Designing a minibinder against a Tumebacillus sigma factor domain protein

The surface we are covering centres on a helix bearing small and hydrophobic side chains and an aspartate, flanked by charged and polar stretches. It belongs to an RNA polymerase sigma factor 70 region 4 type 2 domain-containing protein from Tumebacillus. All structures and binding outcomes here are computed predictions, not measurements.

Here is the target: MGMVKRDIDKGRRMADVFDYGSTAALKTALRSLHKLRLSAEQGCPTAQAILIDLKTALGEYKSDEVLGRVVVTDRQKEAIVLHLIDDRSLQETAQLLGVDPTAISHRVASGLKRMMHFLQTGRAA

And here is our 73-residue starting binder: SRAEEGIEILKQIAAAADRGDRAAADELVKDLSPEEQDFFEYRFNRLRRAKSPEFKRIIHRQGVGIIRHFYEQ

Modelled complex:
Amino acid sequence: MGMVKRDIDKGRRMADVFDYGSTAALKTALRSLHKLRLSAEQGCPTAQAILIDLKTALGEYKSDEVLGRVVVTDRQKEAIVLHLIDDRSLQETAQLLGVDPTAISHRVASGLKRMMHFLQTGRAA
Amino acid sequence: SRAEEGIEILKQIAAAADRGDRAAADELVKDLSPEEQDFFEYRFNRLRRAKSPEFKRIIHRQGVGIIRHFYEQ
Repeated sequence: MGMVKRDIDKGRRMADVFDYGSTAALKTALRSLHKLRLSAEQGCPTAQAILIDLKTALGEYKSDEVLGRVVVTDRQKEAIVLHLIDDRSLQETAQLLGVDPTAISHRVASGLKRMMHFLQTGRAA
Repeated sequence: SRAEEGIEILKQIAAAADRGDRAAADELVKDLSPEEQDFFEYRFNRLRRAKSPEFKRIIHRQGVGIIRHFYEQ
């Protein structure tokens, strides 16, 4: 009985939702990070796999197999964490980081493209 | 054990992904639970898209570790 049930009220498989084919799908995954963490803690292996992939792409895991390469810059990571994971507005994120909201929007967009490329190909920029 | 069975399935999923053979992957998991099917479908997609043998090996080892975590230890 160690299997974790899928989220039955979704009606869709996580493999279909988290395909990394667009930055919109990646945004959804990042905004769901705490739910993914909880599902993995409840024994859902797909949620654990997704969580590992997202954290690796953000630079949260160090691995000699990633060879210390940077997928996203520190500035991109900060913007993504505050805006997408912590659900702060672009304006609030900009205020916290001392930059224009346009810079935050650009950092998030560029970081998502780098994360998506890594998740699809295994190559860091 | 359940972990050993899952690891064998993952090996065959990786071979199917190298061929791009989704039908073979679906056949391998057809009698497993929806949660297991979801997991192996996610791994198939990741393995199929990986461009280098080194990245494929990383993805494969992660899958083995996840299977052992949830079925053994």

The binder's third helix sets Asp38 and Glu41 near the target's Arg13, while Tyr42 and Arg46 reach the target's Asp53. Its fourth helix lays Ile66 and Phe70 against the target's Pro45. Each variant is built from, and compared with, the best so far, our working design.

We begin with E35Q+Y42E, which is expected to reduce affinity greatly. The binder's Glu35 makes little contact, but Tyr42 nestles among the target's Ala15, Thr46, Ala49 and Ile50 and hydrogen-bonds to Tyr20 and Asp53. No reliable complex emerges, plausibly because glutamate removes the ring and brings negative charge near Asp53.

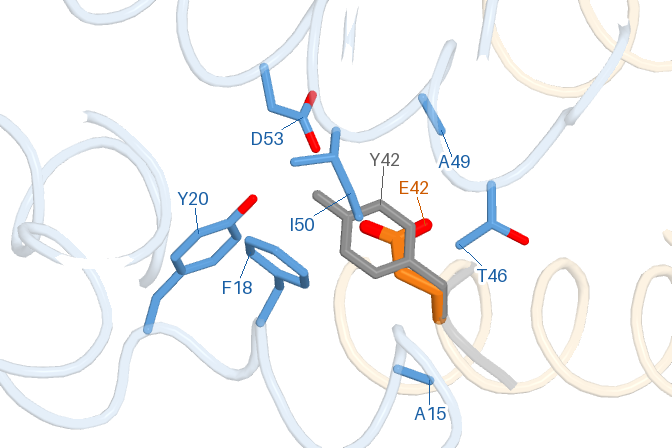
Y42E, overlaid on the earlier pose, is shown with the old side chain gray, the new orange, and target residues including Tyr20 and Asp53 blue. Throughout, dashed lines are the polar contacts of just the one model drawn; the text counts only contacts that most of the models share.

Next, D38H+F39M+Y42N+Y71L is predicted to be strongly deleterious. Besides Tyr42, it replaces Asp38, which hydrogen-bonds to the target backbone at Met14 and Ala15, and Phe39, which rests on the target's Pro45. Tyr71 has no steady contact. The binder cannot be placed confidently, and we cannot single out one mutation.

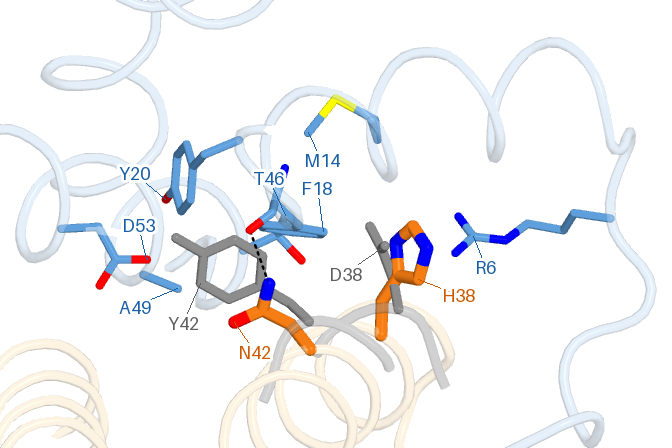
Y42N and D38H are shown with target Met14, Tyr20 and Asp53.

With E35D+D38E+Y42L+I66K, we expect sharply reduced affinity. Positions 35 and 38 keep their charge, but leucine lacks the tyrosine hydroxyl, and lysine puts a charge where Ile66 meets the target's nonpolar Pro45, Ala49 and Ile52. Either could explain why no dependable pose appears.

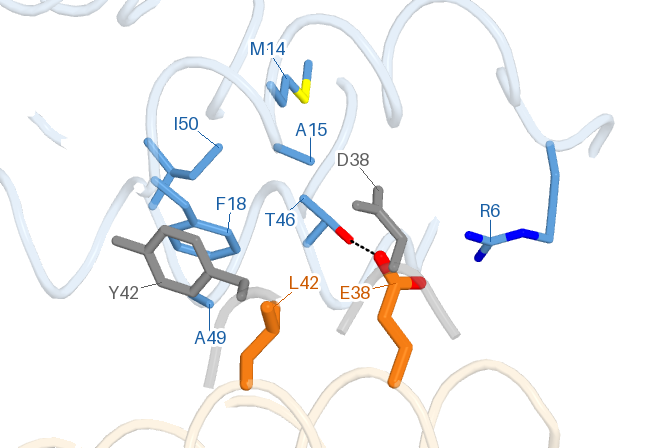
Y42L and D38E appear beside target Met14, Ala15 and Ile50.

R49I+I58V is predicted to be highly deleterious. Isoleucine cannot reproduce the hydrogen bond from Arg49 to the target's Asp19 backbone, and valine shortens the side chain lying against the target's Glu65. These seem modest losses, and they do not fully explain why the pose becomes uncertain.

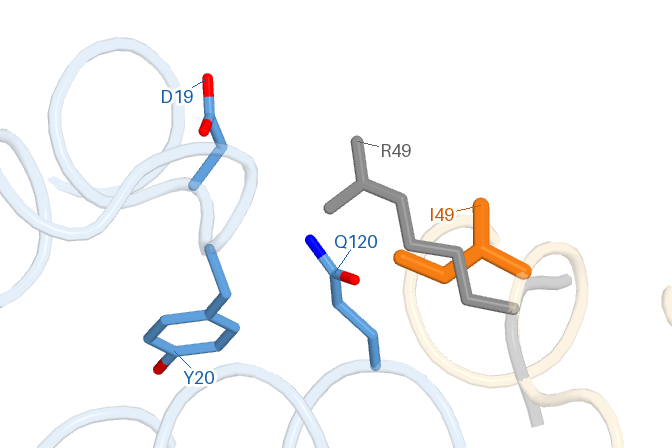
R49I is shown with target Asp19, Tyr20 and Gln120.

E35F+E36Q+D38I+Q62F is expected to reduce affinity severely, leaving no convincing complex. Glu35, Glu36 and Gln62 have little or no target contact, so Asp38's backbone hydrogen bonds are the obvious loss, though the new phenylalanines might also crowd the interface.

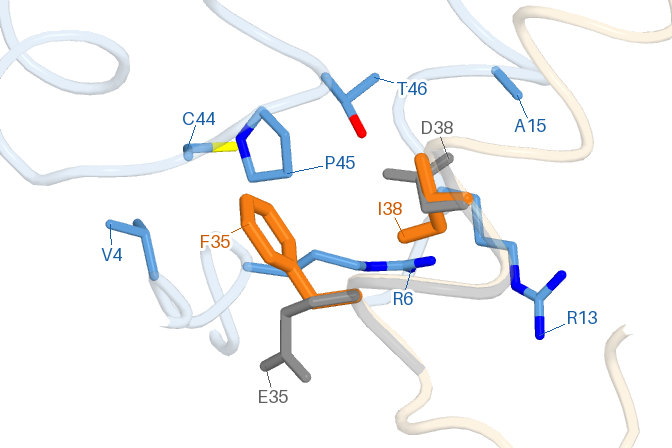
D38I and E35F are overlaid on the earlier pose near target Arg13, Ala15 and Pro45.

For R46W+I58H, the prediction is strongly deleterious. Arg46 forms a salt bridge with the target's Asp53 and a hydrogen bond to its Leu119 backbone. Tryptophan leans against both residues and Tyr20 but makes neither bond, suggesting that bulk cannot replace charge here. His58 gives up the target's Glu65, and Phe70 loses the target's Gly43 and Gln48.

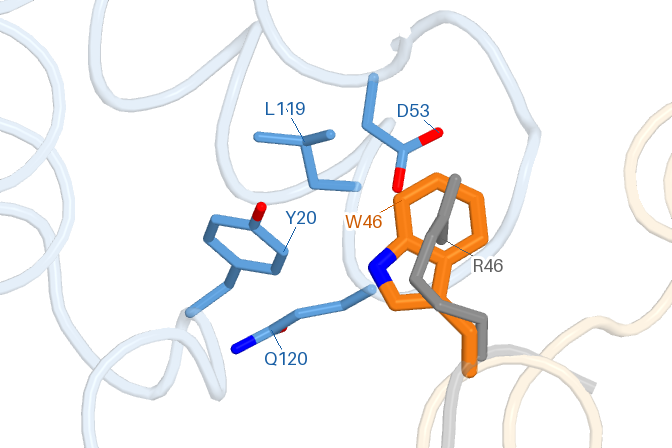
R46W appears with target Tyr20, Asp53 and Leu119.

Still working from the starting sequence, we try E35Q+I58Q, which is expected to enhance affinity. Where Glu35 only grazes the target's Thr46, Gln35 hydrogen-bonds to the Gly43 backbone and rests on Pro45. Gln58 keeps the contact with the target's Glu65 and adds a hydrogen bond to Ser63. Neutral amides seem to suit these edges, although Arg49's backbone bond is lost. Both mutations enter the working design.

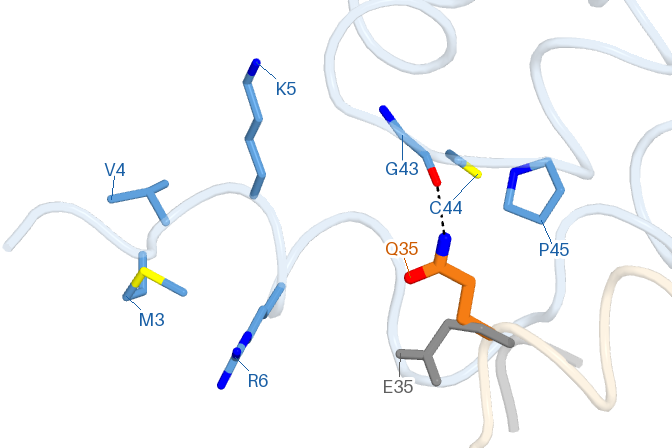
E35Q is shown near target Gly43, Cys44 and Pro45.

Q35E+Q58I+I66V+H69F is predicted to be very deleterious. Reverting both glutamines removes their hydrogen bonds, a likely part of the cost. The shorter Val66 keeps the target's Pro45 but loses Ala49 and Ile52, and position 69 has no steady partner before or after. We keep the glutamines.

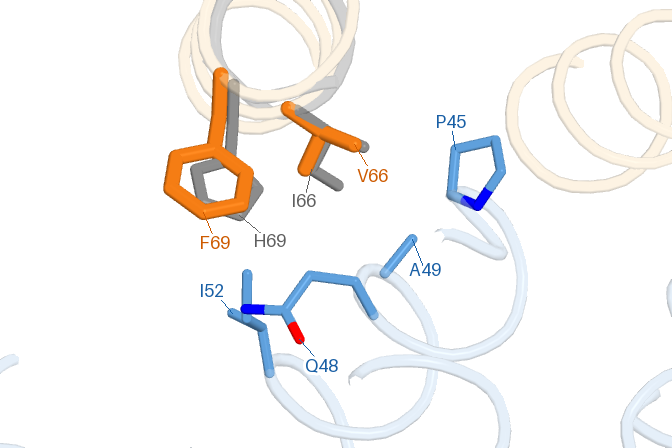
I66V and H69F appear with target Pro45, Gln48, Ala49 and Ile52.

Now take Y42L+I66Y, expected to reduce affinity greatly. Position 42 loses its ring and hydroxyl, while position 66 gains a ring that may be too large against the target helix. No trustworthy pose is available to separate these explanations.

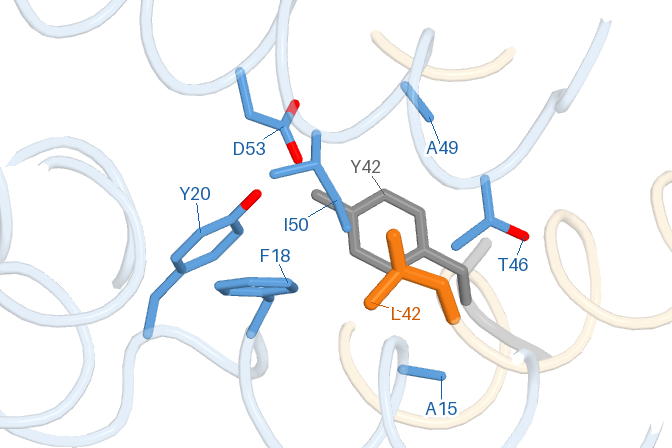
Y42L is shown among target Tyr20, Ala49, Ile50 and Asp53.

A50V+E54N+F55A+I66V is predicted to be beneficial. In the binder's connecting loop, Ala50 only brushes the target's Gln120, whereas valine lies against Thr121 and Gly122. Ala55 retains just Gly122 from the target stretch that Phe55 covers, and position 54 stays marginal. Val66 trades the target's Ala49 and Ile52 for Gln48, keeping Pro45.

Elsewhere, Asp38 gains a hydrogen bond to the target's Thr46 and Phe39 reaches its Ala49, while Gln35's hydrogen bond and some Phe70 contacts disappear. Redistributing bulk may let the third helix settle better. All four mutations are carried forward, but I66V has now accompanied both a loss and a gain, so it earns no separate credit.

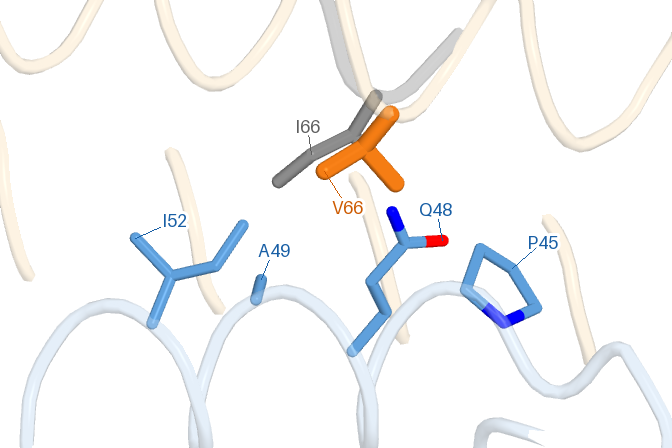
I66V appears beside target Pro45, Gln48, Ala49 and Ile52.

From this working design, E41A+Y42F+R49V+A55E is expected to reduce affinity sharply, with no settled pose. Phenylalanine preserves the ring but cannot hydrogen-bond to the target's Tyr20 or Asp53. We cannot blame the hydroxyl alone, since Glu41's salt bridge to the target's Arg13 also goes, as does Arg49's bond to the Asp19 backbone, present again in the working design.

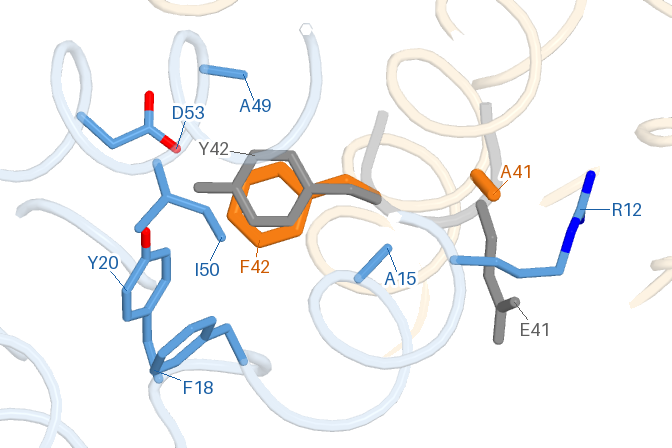
Y42F and E41A are shown with target Ala15, Tyr20 and Asp53.

The pair Q37M+Y42L is predicted to be strongly deleterious. Methionine lacks the amide through which Gln37 hydrogen-bonds to the target's Arg13, and leucine offers only nonpolar contact. The complex becomes uncertain, suggesting that hydrophobicity alone is insufficient here.

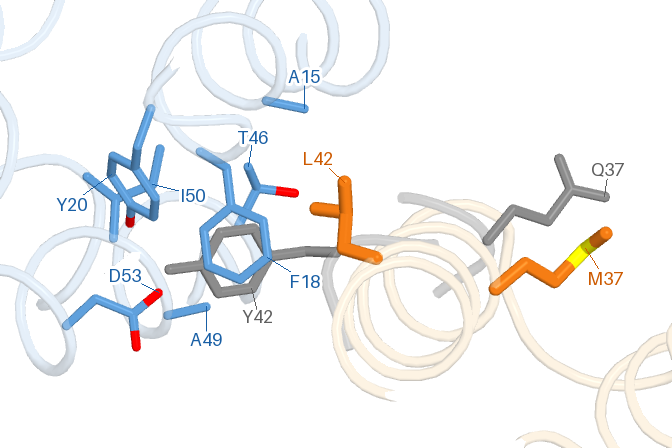
Y42L and Q37M appear with target Ala15, Tyr20 and Thr46.

We expect much reduced affinity from Y42N+R46N+N54V+Q62N. Asn42 still touches the target's Ala15 and Thr46 and bonds to the Phe18 backbone, but loses Tyr20, Ala49, Ile50 and Asp53. Asn46 exchanges the salt bridge for a bond to the target's Tyr20 backbone. Although Val54 and Asn62 add contacts, the binder shifts, and Gln37 and Asp38 lose hydrogen bonds. The asparagines at 42 and 46 may be too short to hold the original arrangement.

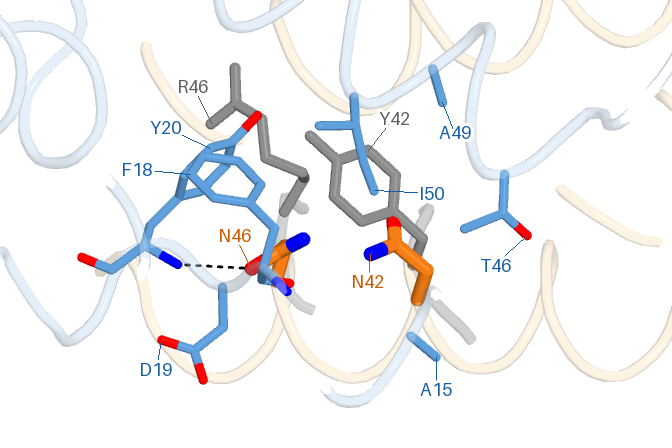
Y42N and R46N are shown near target Phe18, Tyr20 and Thr46.

Q35K+E41D+Y42M+V50I comes out as highly deleterious in the prediction, without a credible pose. Methionine cannot supply Tyr42's hydroxyl bonds, and the shorter Asp41 may struggle to reach the target's Arg13. Added charge beside the target's Pro45 and added bulk beside its Thr121 could also contribute.

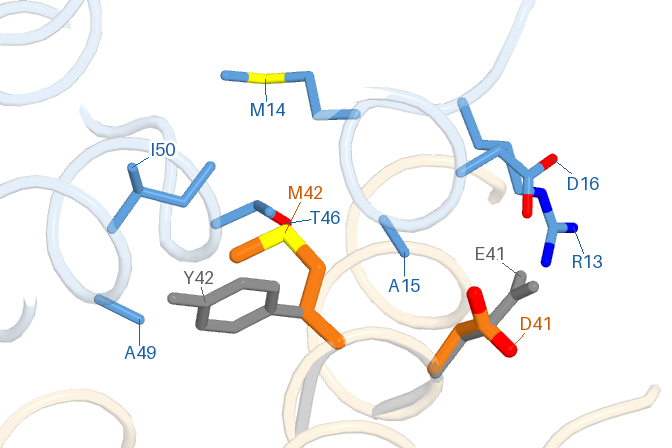
Y42M and E41D are overlaid on the earlier pose beside target Arg13, Ala15 and Asp16.

F39V+Y42I+R46Y+R49K is expected to reduce affinity severely. Two aromatic side chains facing the target helix shrink, and Tyr46 cannot form a salt bridge with the target's Asp53. Lys49 keeps its charge but has less reach. Together these changes probably explain why the binder's placement is unresolved.

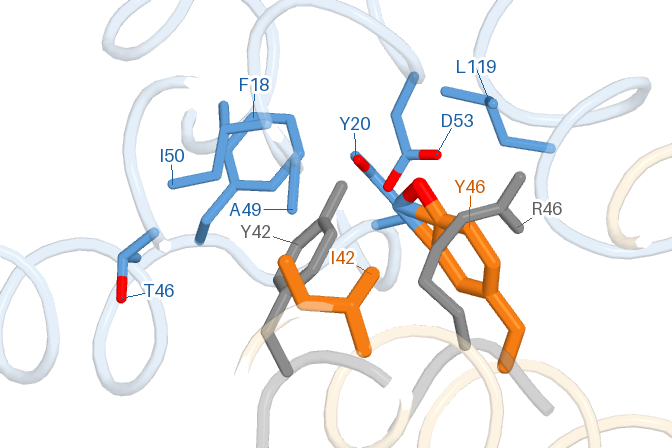
Y42I and R46Y appear with target Tyr20, Asp53 and Leu119.

Q35K+R49E is predicted to be very deleterious. Lysine replaces the glutamine resting on the target's Pro45, while Glu49 cannot donate a hydrogen bond to the target's Asp19 backbone and may be repelled by its side chain. With no reliable complex, that remains an inference.

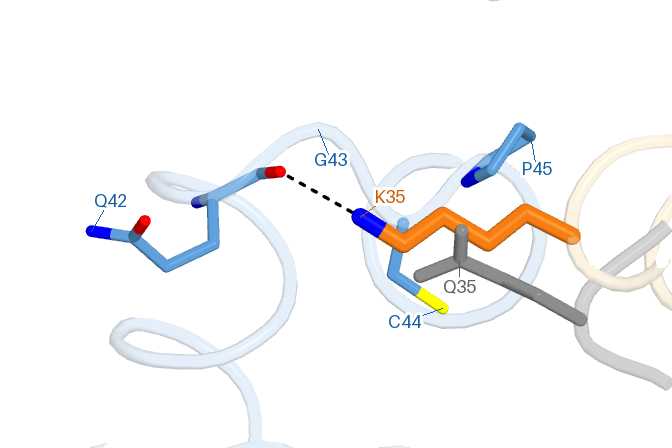
Q35K is shown near target Gln42, Gly43, Cys44 and Pro45.

The best design overall therefore carries E35Q+A50V+E54N+F55A+I58Q+I66V, which together are expected to enhance affinity greatly over the start.

Its sequence is: SRAEEGIEILKQIAAAADRGDRAAADELVKDLSPQEQDFFEYRFNRLRRVKSPNAKRQIHRQGVGVIRHFYEQ

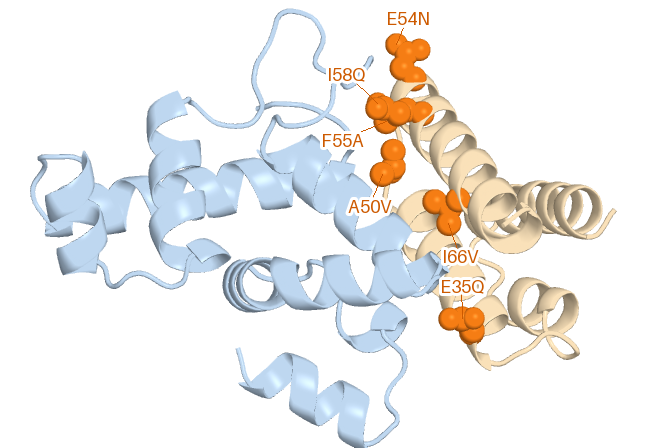
The final complex is shown with the target pale blue, the binder pale orange, and side chains that differ from the start as orange spheres.

So what does this target want? The predictions favor a third helix with tyrosine at 42, combining a ring for nonpolar contact with a hydroxyl for the target's Tyr20 and Asp53. They favor arginines at 46 and 49 to reach the target's Asp53 and backbone, Phe39 against its central helix, and Gln37, Asp38 and Glu41 to bond with its Arg13 to Ala15 stretch. Around that core, they favor glutamines at 35 and 58, and compact nonpolar side chains at 50, 55 and 66.

They disfavor replacing Tyr42, Asp38 or either arginine, even conservatively, and putting a charge or a large ring at 66. Because every variant combines mutations, these preferences describe combinations more securely than any single residue.